# Designing a minibinder for a Cyclobacterium receiver domain

The target is a response regulator receiver domain protein from Cyclobacterium.

Target sequence: MDKLNILLVEDNEGDVFLISEALEDLNLPLQISFAKDGREAVEFLNSCKKHGVNPTPDLVLLDINLPFKNGQEVLKFIKNSDELRRLPVIMLTTSSNQKDINESYTNHANSYIVKPFGAGGYQEILRKVQLFWLSLVELPSKI

Starting binder sequence: MRTVRAVFEGRRLVVTVQVEGDVDIIKARVVRNSYGEIYLILQIPIPSPDPDEERYRPVIWEIFEDGSVELVKERETSPYYSQLPKVPIEID

Predicted starting complex, target first:
Amino acid sequence: MDKLNILLVEDNEGDVFLISEALEDLNLPLQISFAKDGREAVEFLNSCKKHGVNPTPDLVLLDINLPFKNGQEVLKFIKNSDELRRLPVIMLTTSSNQKDINESYTNHANSYIVKPFGAGGYQEILRKVQLFWLSLVELPSKI
Amino acid sequence: MRTVRAVFEGRRLVVTVQVEGDVDIIKARVVRNSYGEIYLILQIPIPSPDPDEERYRPVIWEIFEDGSVELVKERETSPYYSQLPKVPIEID
Repeated sequence: MDKLNILLVEDNEGDVFLISEALEDLNLPLQISFAKDGREAVEFLNSCKKHGVNPTPDLVLLDINLPFKNGQEVLKFIKNSDELRRLPVIMLTTSSNQKDINESYTNHANSYIVKPFGAGGYQEILRKVQLFWLSLVELPSKI
Repeated sequence: MRTVRAVFEGRRLVVTVQVEGDVDIIKARVVRNSYGEIYLILQIPIPSPDPDEERYRPVIWEIFEDGSVELVKERETSPYYSQLPKVPIEID
């Protein structure tokens, strides 16, 4: 069975660990790629555009609060690219203000999730992400 | 009871946590999430049917500002566990 590829764009090491543990608890054949900031995310995604360099993600989990190129800029990079715009991008961020939510959807985010407090909340949230995005809906073909 | 000693964000942490069993090798991390909550994660090796695959179960405590700890999570890890950044930690 082919592995499902998730790109996690997150600069906070604690959230990276907690999210990764919750994803691994889903017991799916997953491969998680990490980008610690917006520059790394763009570099990774550009490498996916070159045949055979990196596998294209099936799903992108994207924080807004990133150094260098923030998450809104990464989102625009993805959605303004003919090759990448089909990728599902889920914002996963501490920001719950309506301005950030509206901006994300205006820039074509596929969904917006506010990070939970505490370690246990990621398990519930990522199970729901899995059920909807990786089980219920059909994903676009890889580039 | 296990005592964990770490230098985290320029501060010395010494916490004592209850770990079930007398286990030999523990991978350990101290992390801070985006909300500023601090977690101690110990990864305890468990038997693997594939000798080329290491398996762990994580035990997670939250560390509070007064130095107290609260057990948050104990669960089996997936066989697809990946490596994550680490803080240097000593465990007694």

All structures and outcomes here are computed predictions, and none has been measured in an experiment.

1. What does Pro58Arg, in the binder's fifth strand, do to the starting design? Predicted binding is improved. The proline rests against target Glu21, whereas the arginine lies against target Phe17 and forms a salt bridge with Glu24. Binder Ile60 and Lys73 also gain contacts with this acidic helix, which probably suits a long, positive side chain. This variant becomes the baseline, the design on which further substitutions are made.

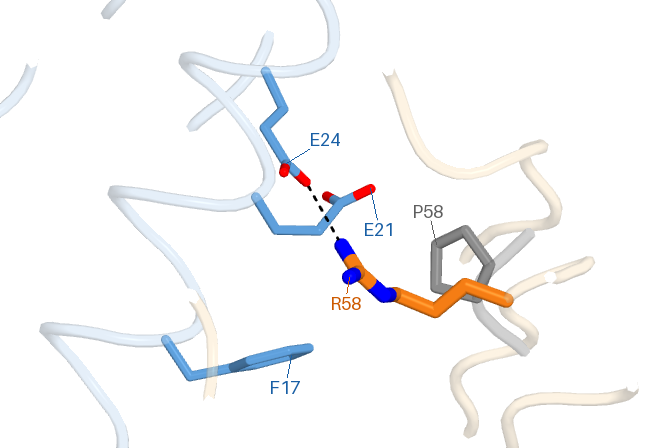
Pro58Arg, with the old side chain gray, the new one orange, and target Phe17, Glu21 and Glu24 blue. Only one of the repeated predictions is pictured each time, with dashes for its possible hydrogen bonds; the discussion ignores those that don't recur across predictions.

2. How does Lys73Glu, a charge reversal in the binder's sixth strand, fare? It is computed to be unfavorable. The lysine forms salt bridges with target Glu21 and Asp25, while the glutamate puts a negative charge beside Asp25, making repulsion a likely cause. Binder Arg58 also loses its salt bridge. Lys73 stays.

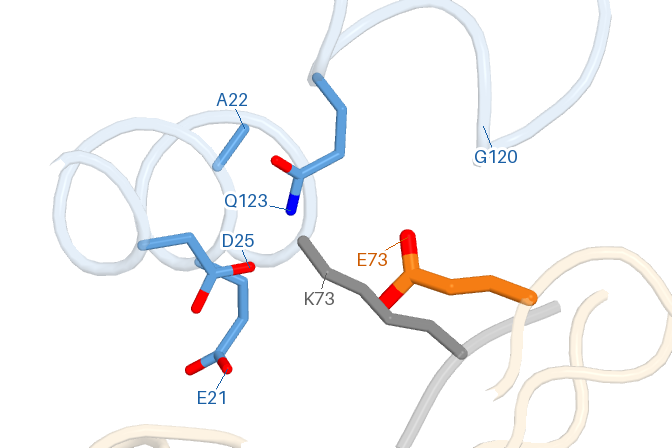
Lys73Glu beside target Glu21, Asp25 and Gln123.

3. What follows from Ile41Pro in the binder's fourth strand? Predicted binding is reduced, so Ile41 is kept. Both residues touch target Phe17, but proline lacks a backbone amide hydrogen and may distort the strand. Contacts do shift elsewhere: some form, while binder Arg58 loses its bridge to target Glu24 and binder Val72 leaves target Ala119.

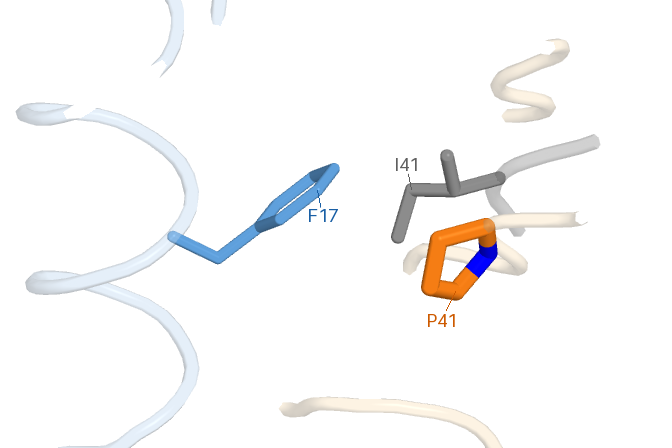
Ile41Pro beside target Phe17.

4. Does Asn33Tyr, in the binder's third strand, make a difference? Predicted binding is about the same. The asparagine only grazes the target, while the tyrosine fits against target Asp15, Leu18 and Ala119 and hydrogen bonds to Tyr122 and the Pro116 backbone. Hydrogen bonds lost by binder Arg32 and Ser34 may offset these gains. The baseline keeps Asn33.

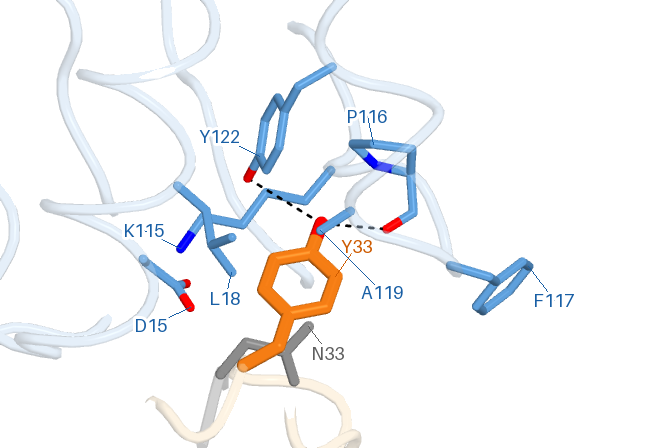
Asn33Tyr among target Asp15, Leu18, Pro116 and Tyr122.

5. What happens when Tyr39Phe removes a hydroxyl from the binder's fourth strand? The substitution is computed to be roughly neutral. Phenylalanine preserves the contact with target Leu18 and also meets Gly118 and Ala119, suggesting that the hydroxyl contributes little. Tyr39 remains.

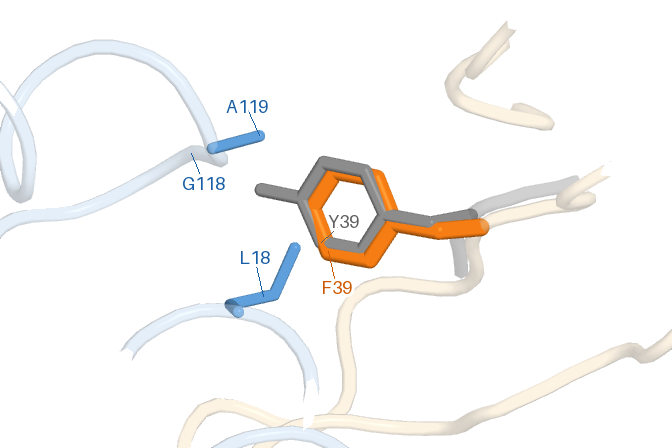
Tyr39Phe with target Leu18, Gly118 and Ala119.

6. And what of Tyr35Gln, in a binder loop? It leaves predicted binding essentially unchanged. The tyrosine lies along target Thr94, Lys115, Pro116 and Phe117 and hydrogen bonds to the Lys115 backbone. Glutamine covers less surface but keeps that bond and adds one to the Pro116 backbone, which may compensate. It is not carried forward.

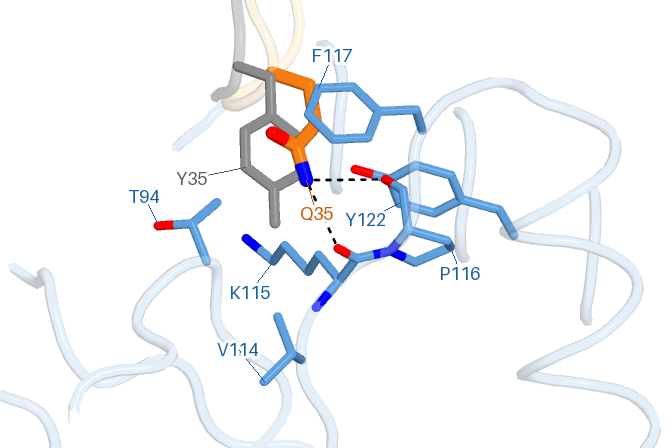
Tyr35Gln with target Thr94, Lys115, Pro116 and Phe117.

7. How does Arg58Val, in the binder's fifth strand, compare with the baseline? Predicted binding is reduced. Valine touches target Glu21 but gives up the arginine's contact with Phe17 and bridge to Glu24, and binder Lys73 loses its bridge to target Glu21. Although valine generally suits strands, reach and charge seem to matter more here. Arg58 stays.

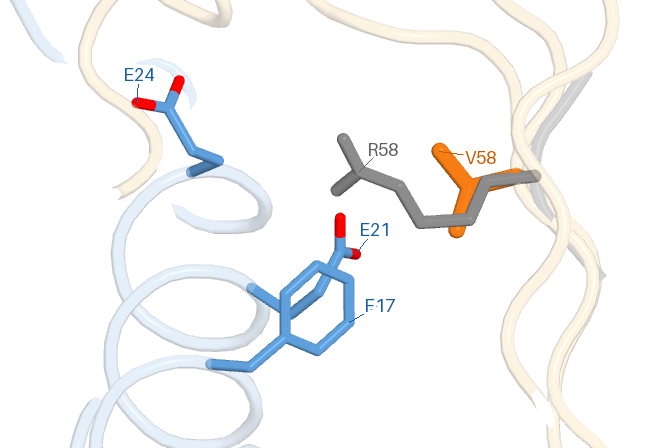
Arg58Val facing target Phe17, Glu21 and Glu24.

8. What do the binder loop substitutions Ser34Asp/Tyr80Phe do together? The pair is computed to be unfavorable, and neither is kept. Ser34 hydrogen bonds to target Asp15 and Lys115. Aspartate forms a salt bridge with Lys115 but sits close to target Glu10, Asp11, Asp15 and Asp63. Binder position 80 has no lasting contact with either ring, so repulsion at 34 is the likelier cause, though this variant cannot separate the two.

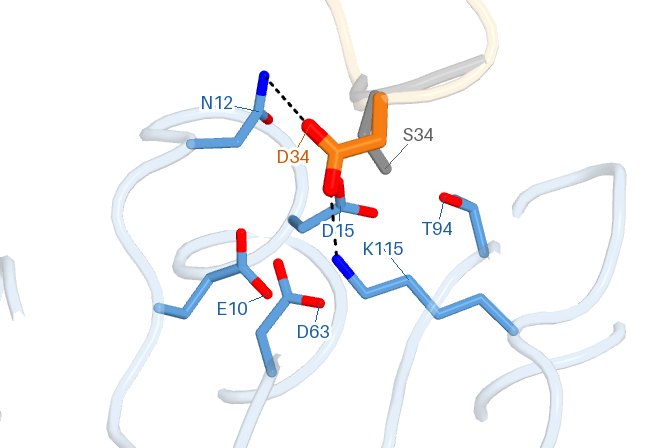
Ser34Asp among target Glu10, Asp15, Asp63 and Lys115.

9. What is the effect of Arg75Val in the binder's sixth strand? This variant has reduced predicted binding. The arginine lies against target Asp25 and forms a salt bridge with it, whereas the short, uncharged valine hardly reaches it. Nearby binder Lys73 loses packing too. The missing charge pair probably explains the result, and Arg75 is retained.

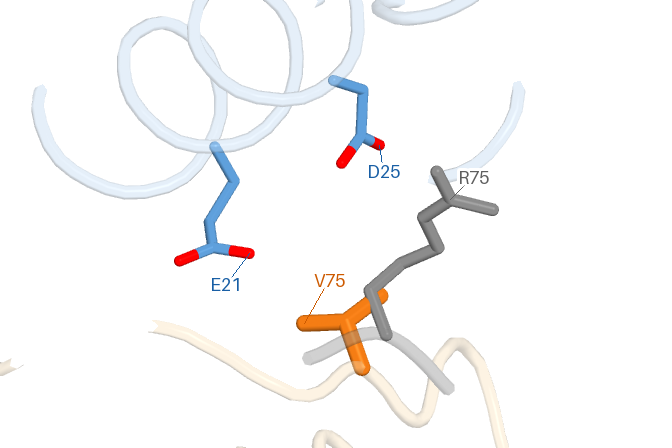
Arg75Val near target Glu21 and Asp25.

10. What comes of Ile60Ser in the binder's fifth strand? It is computed to be favorable. Isoleucine touches target Phe17 and Glu21, and serine only Phe17. Binder Asn33 gains contact with target Gly14 and Leu18, and binder Tyr39 with Phe17, though other contacts are lost. A small polar residue may sit more comfortably near Glu21, but the contacts give no firm explanation. Ser60 joins Arg58 in the baseline.

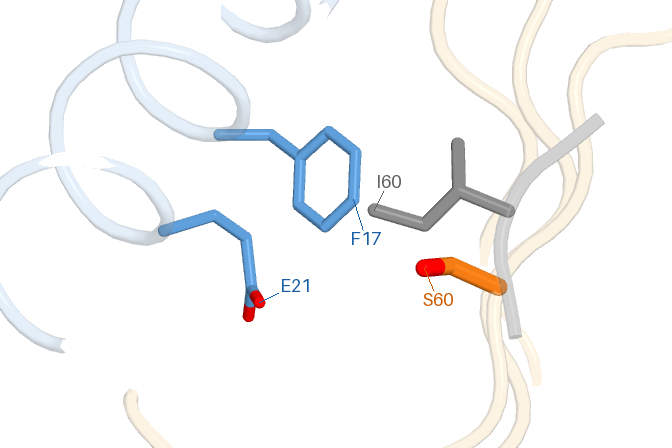
Ile60Ser with target Phe17 and Glu21.

11. How does the binder respond to Tyr39Leu in its fourth strand? Predicted binding is reduced. The tyrosine now spans target Phe17 and Leu18, while leucine touches Gly14 and Leu18, and binder Asn33 loses its own contact with Leu18. Since phenylalanine is tolerated in the earlier baseline, a broad aromatic ring appears to fit best. Tyr39 stays.

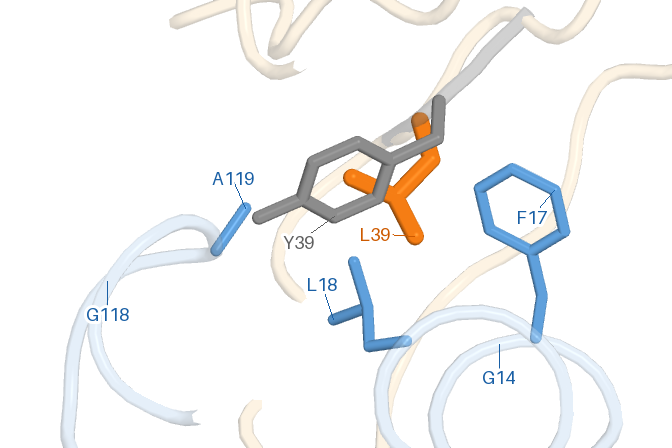
Tyr39Leu with target Gly14, Phe17 and Leu18.

12. Does Lys73Arg, in the binder's sixth strand, change anything? Predicted binding is largely unchanged, and Lys73 remains. Both residues form a salt bridge with target Asp25, with arginine adding some packing. Taken with the glutamate variant, this suggests that positive charge matters more than the group carrying it.

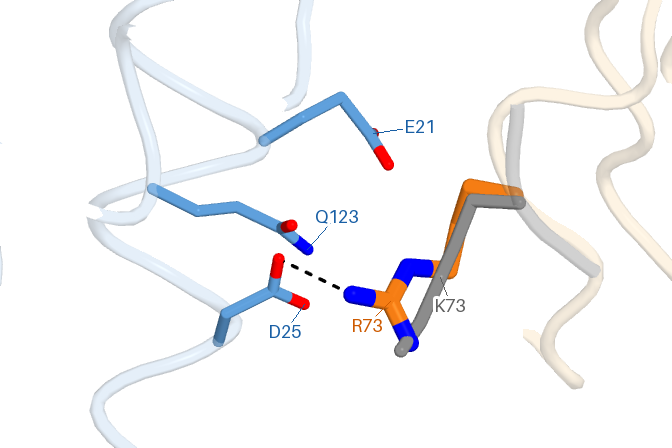
Lys73Arg near target Glu21, Asp25 and Gln123.

13. Where does Tyr81Leu, in the loop after the binder's sixth strand, leave the design? Predicted binding stays about level. The tyrosine only brushes target Phe17 and Ser20, and leucine makes no persistent contact, so there is apparently little to lose. The baseline stands.

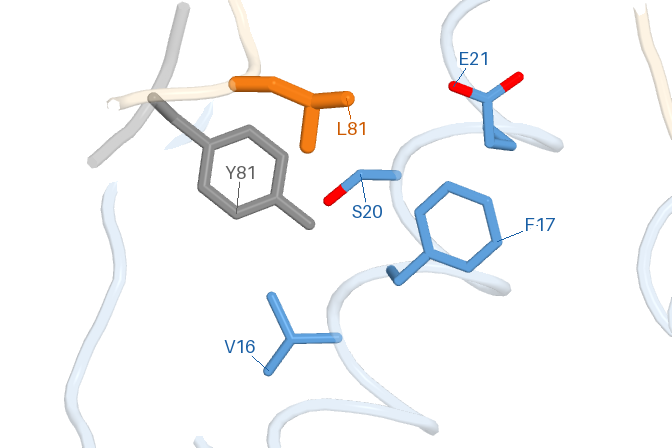
Tyr81Leu near target Val16, Phe17, Ser20 and Glu21.

14. What about Tyr81Thr, which puts a small polar residue at the same binder position? It is computed to be about neutral and is not adopted. Threonine loses the tyrosine's faint contact with the target, supporting the view that this side chain contributes little to the interface.

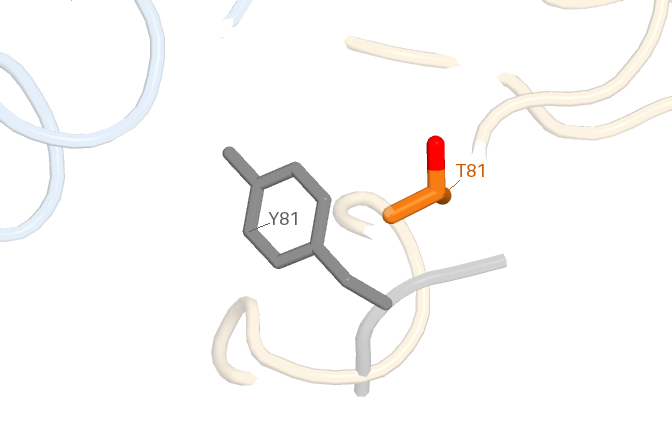
Tyr81Thr, with the old binder overlaid on the new pose and no target residue near enough to draw.

15. What does Leu84Arg do, further along this binder loop? Predicted binding is effectively unchanged. Leucine rests on target Glu13, and although arginine could in principle pair with that acid, it settles into no regular contact. An opposite charge nearby does not guarantee a salt bridge. Leu84 is left in place.

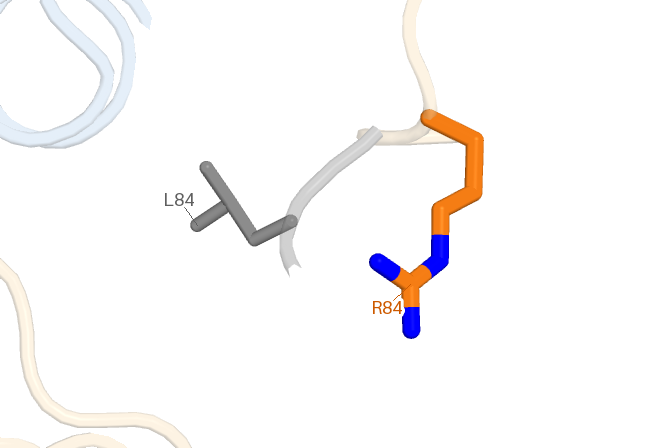
Leu84Arg, with the old binder superposed on the new pose and no target residue within drawing range.

16. How do the binder loop substitutions Ile26Glu/Leu84Phe fare? Predicted binding is greatly improved, and both enter the baseline. Where leucine touches only target Glu13, phenylalanine lies against target Asp11, Glu13, Val16 and Phe34. Binder Arg29 also gains a salt bridge to Glu13, while binder Tyr39 and Val72 lose some packing. Binder position 26 has no sustained target contact before or after, so the ring's fit is the likelier cause, but neither substitution is tested alone.

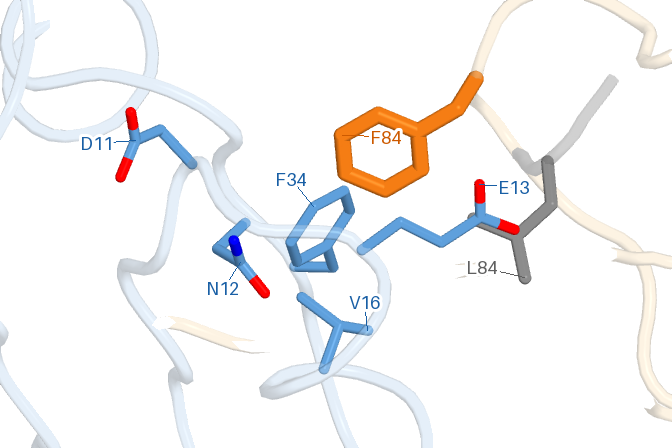
Leu84Phe among target Asp11, Glu13, Val16 and Phe34.

The best design overall carries Ile26Glu/Pro58Arg/Ile60Ser/Leu84Phe. Its interface is modelled with confidence, and its predicted binding is greatly improved over the start.

Final binder sequence: MRTVRAVFEGRRLVVTVQVEGDVDIEKARVVRNSYGEIYLILQIPIPSPDPDEERYRRVSWEIFEDGSVELVKERETSPYYSQFPKVPIEID

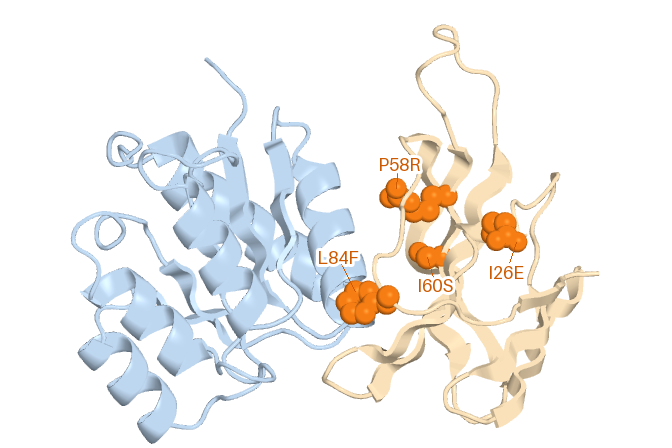
The final complex, with the target pale blue, the binder pale orange and the side chains that differ from the start as orange spheres.

For this target, the predictions favor positive side chains at binder positions 58, 73 and 75, facing target Glu21, Glu24 and Asp25. Around target Phe17 and Leu18, they favor a binder with an aromatic ring at 39, isoleucine over proline at 41, and serine over isoleucine at 60. Binder Ser34 supplies uncharged hydrogen bonding to target Asp15 and Lys115, and either tyrosine or glutamine at 35 can bond to the neighboring target backbone. Binder Phe84, favored together with Glu26, extends the packing to target Val16 and Phe34. The predictions argue against a negative charge at binder position 73 and probably 34, valine at 58 or 75, leucine at 39, and proline in the strand at 41.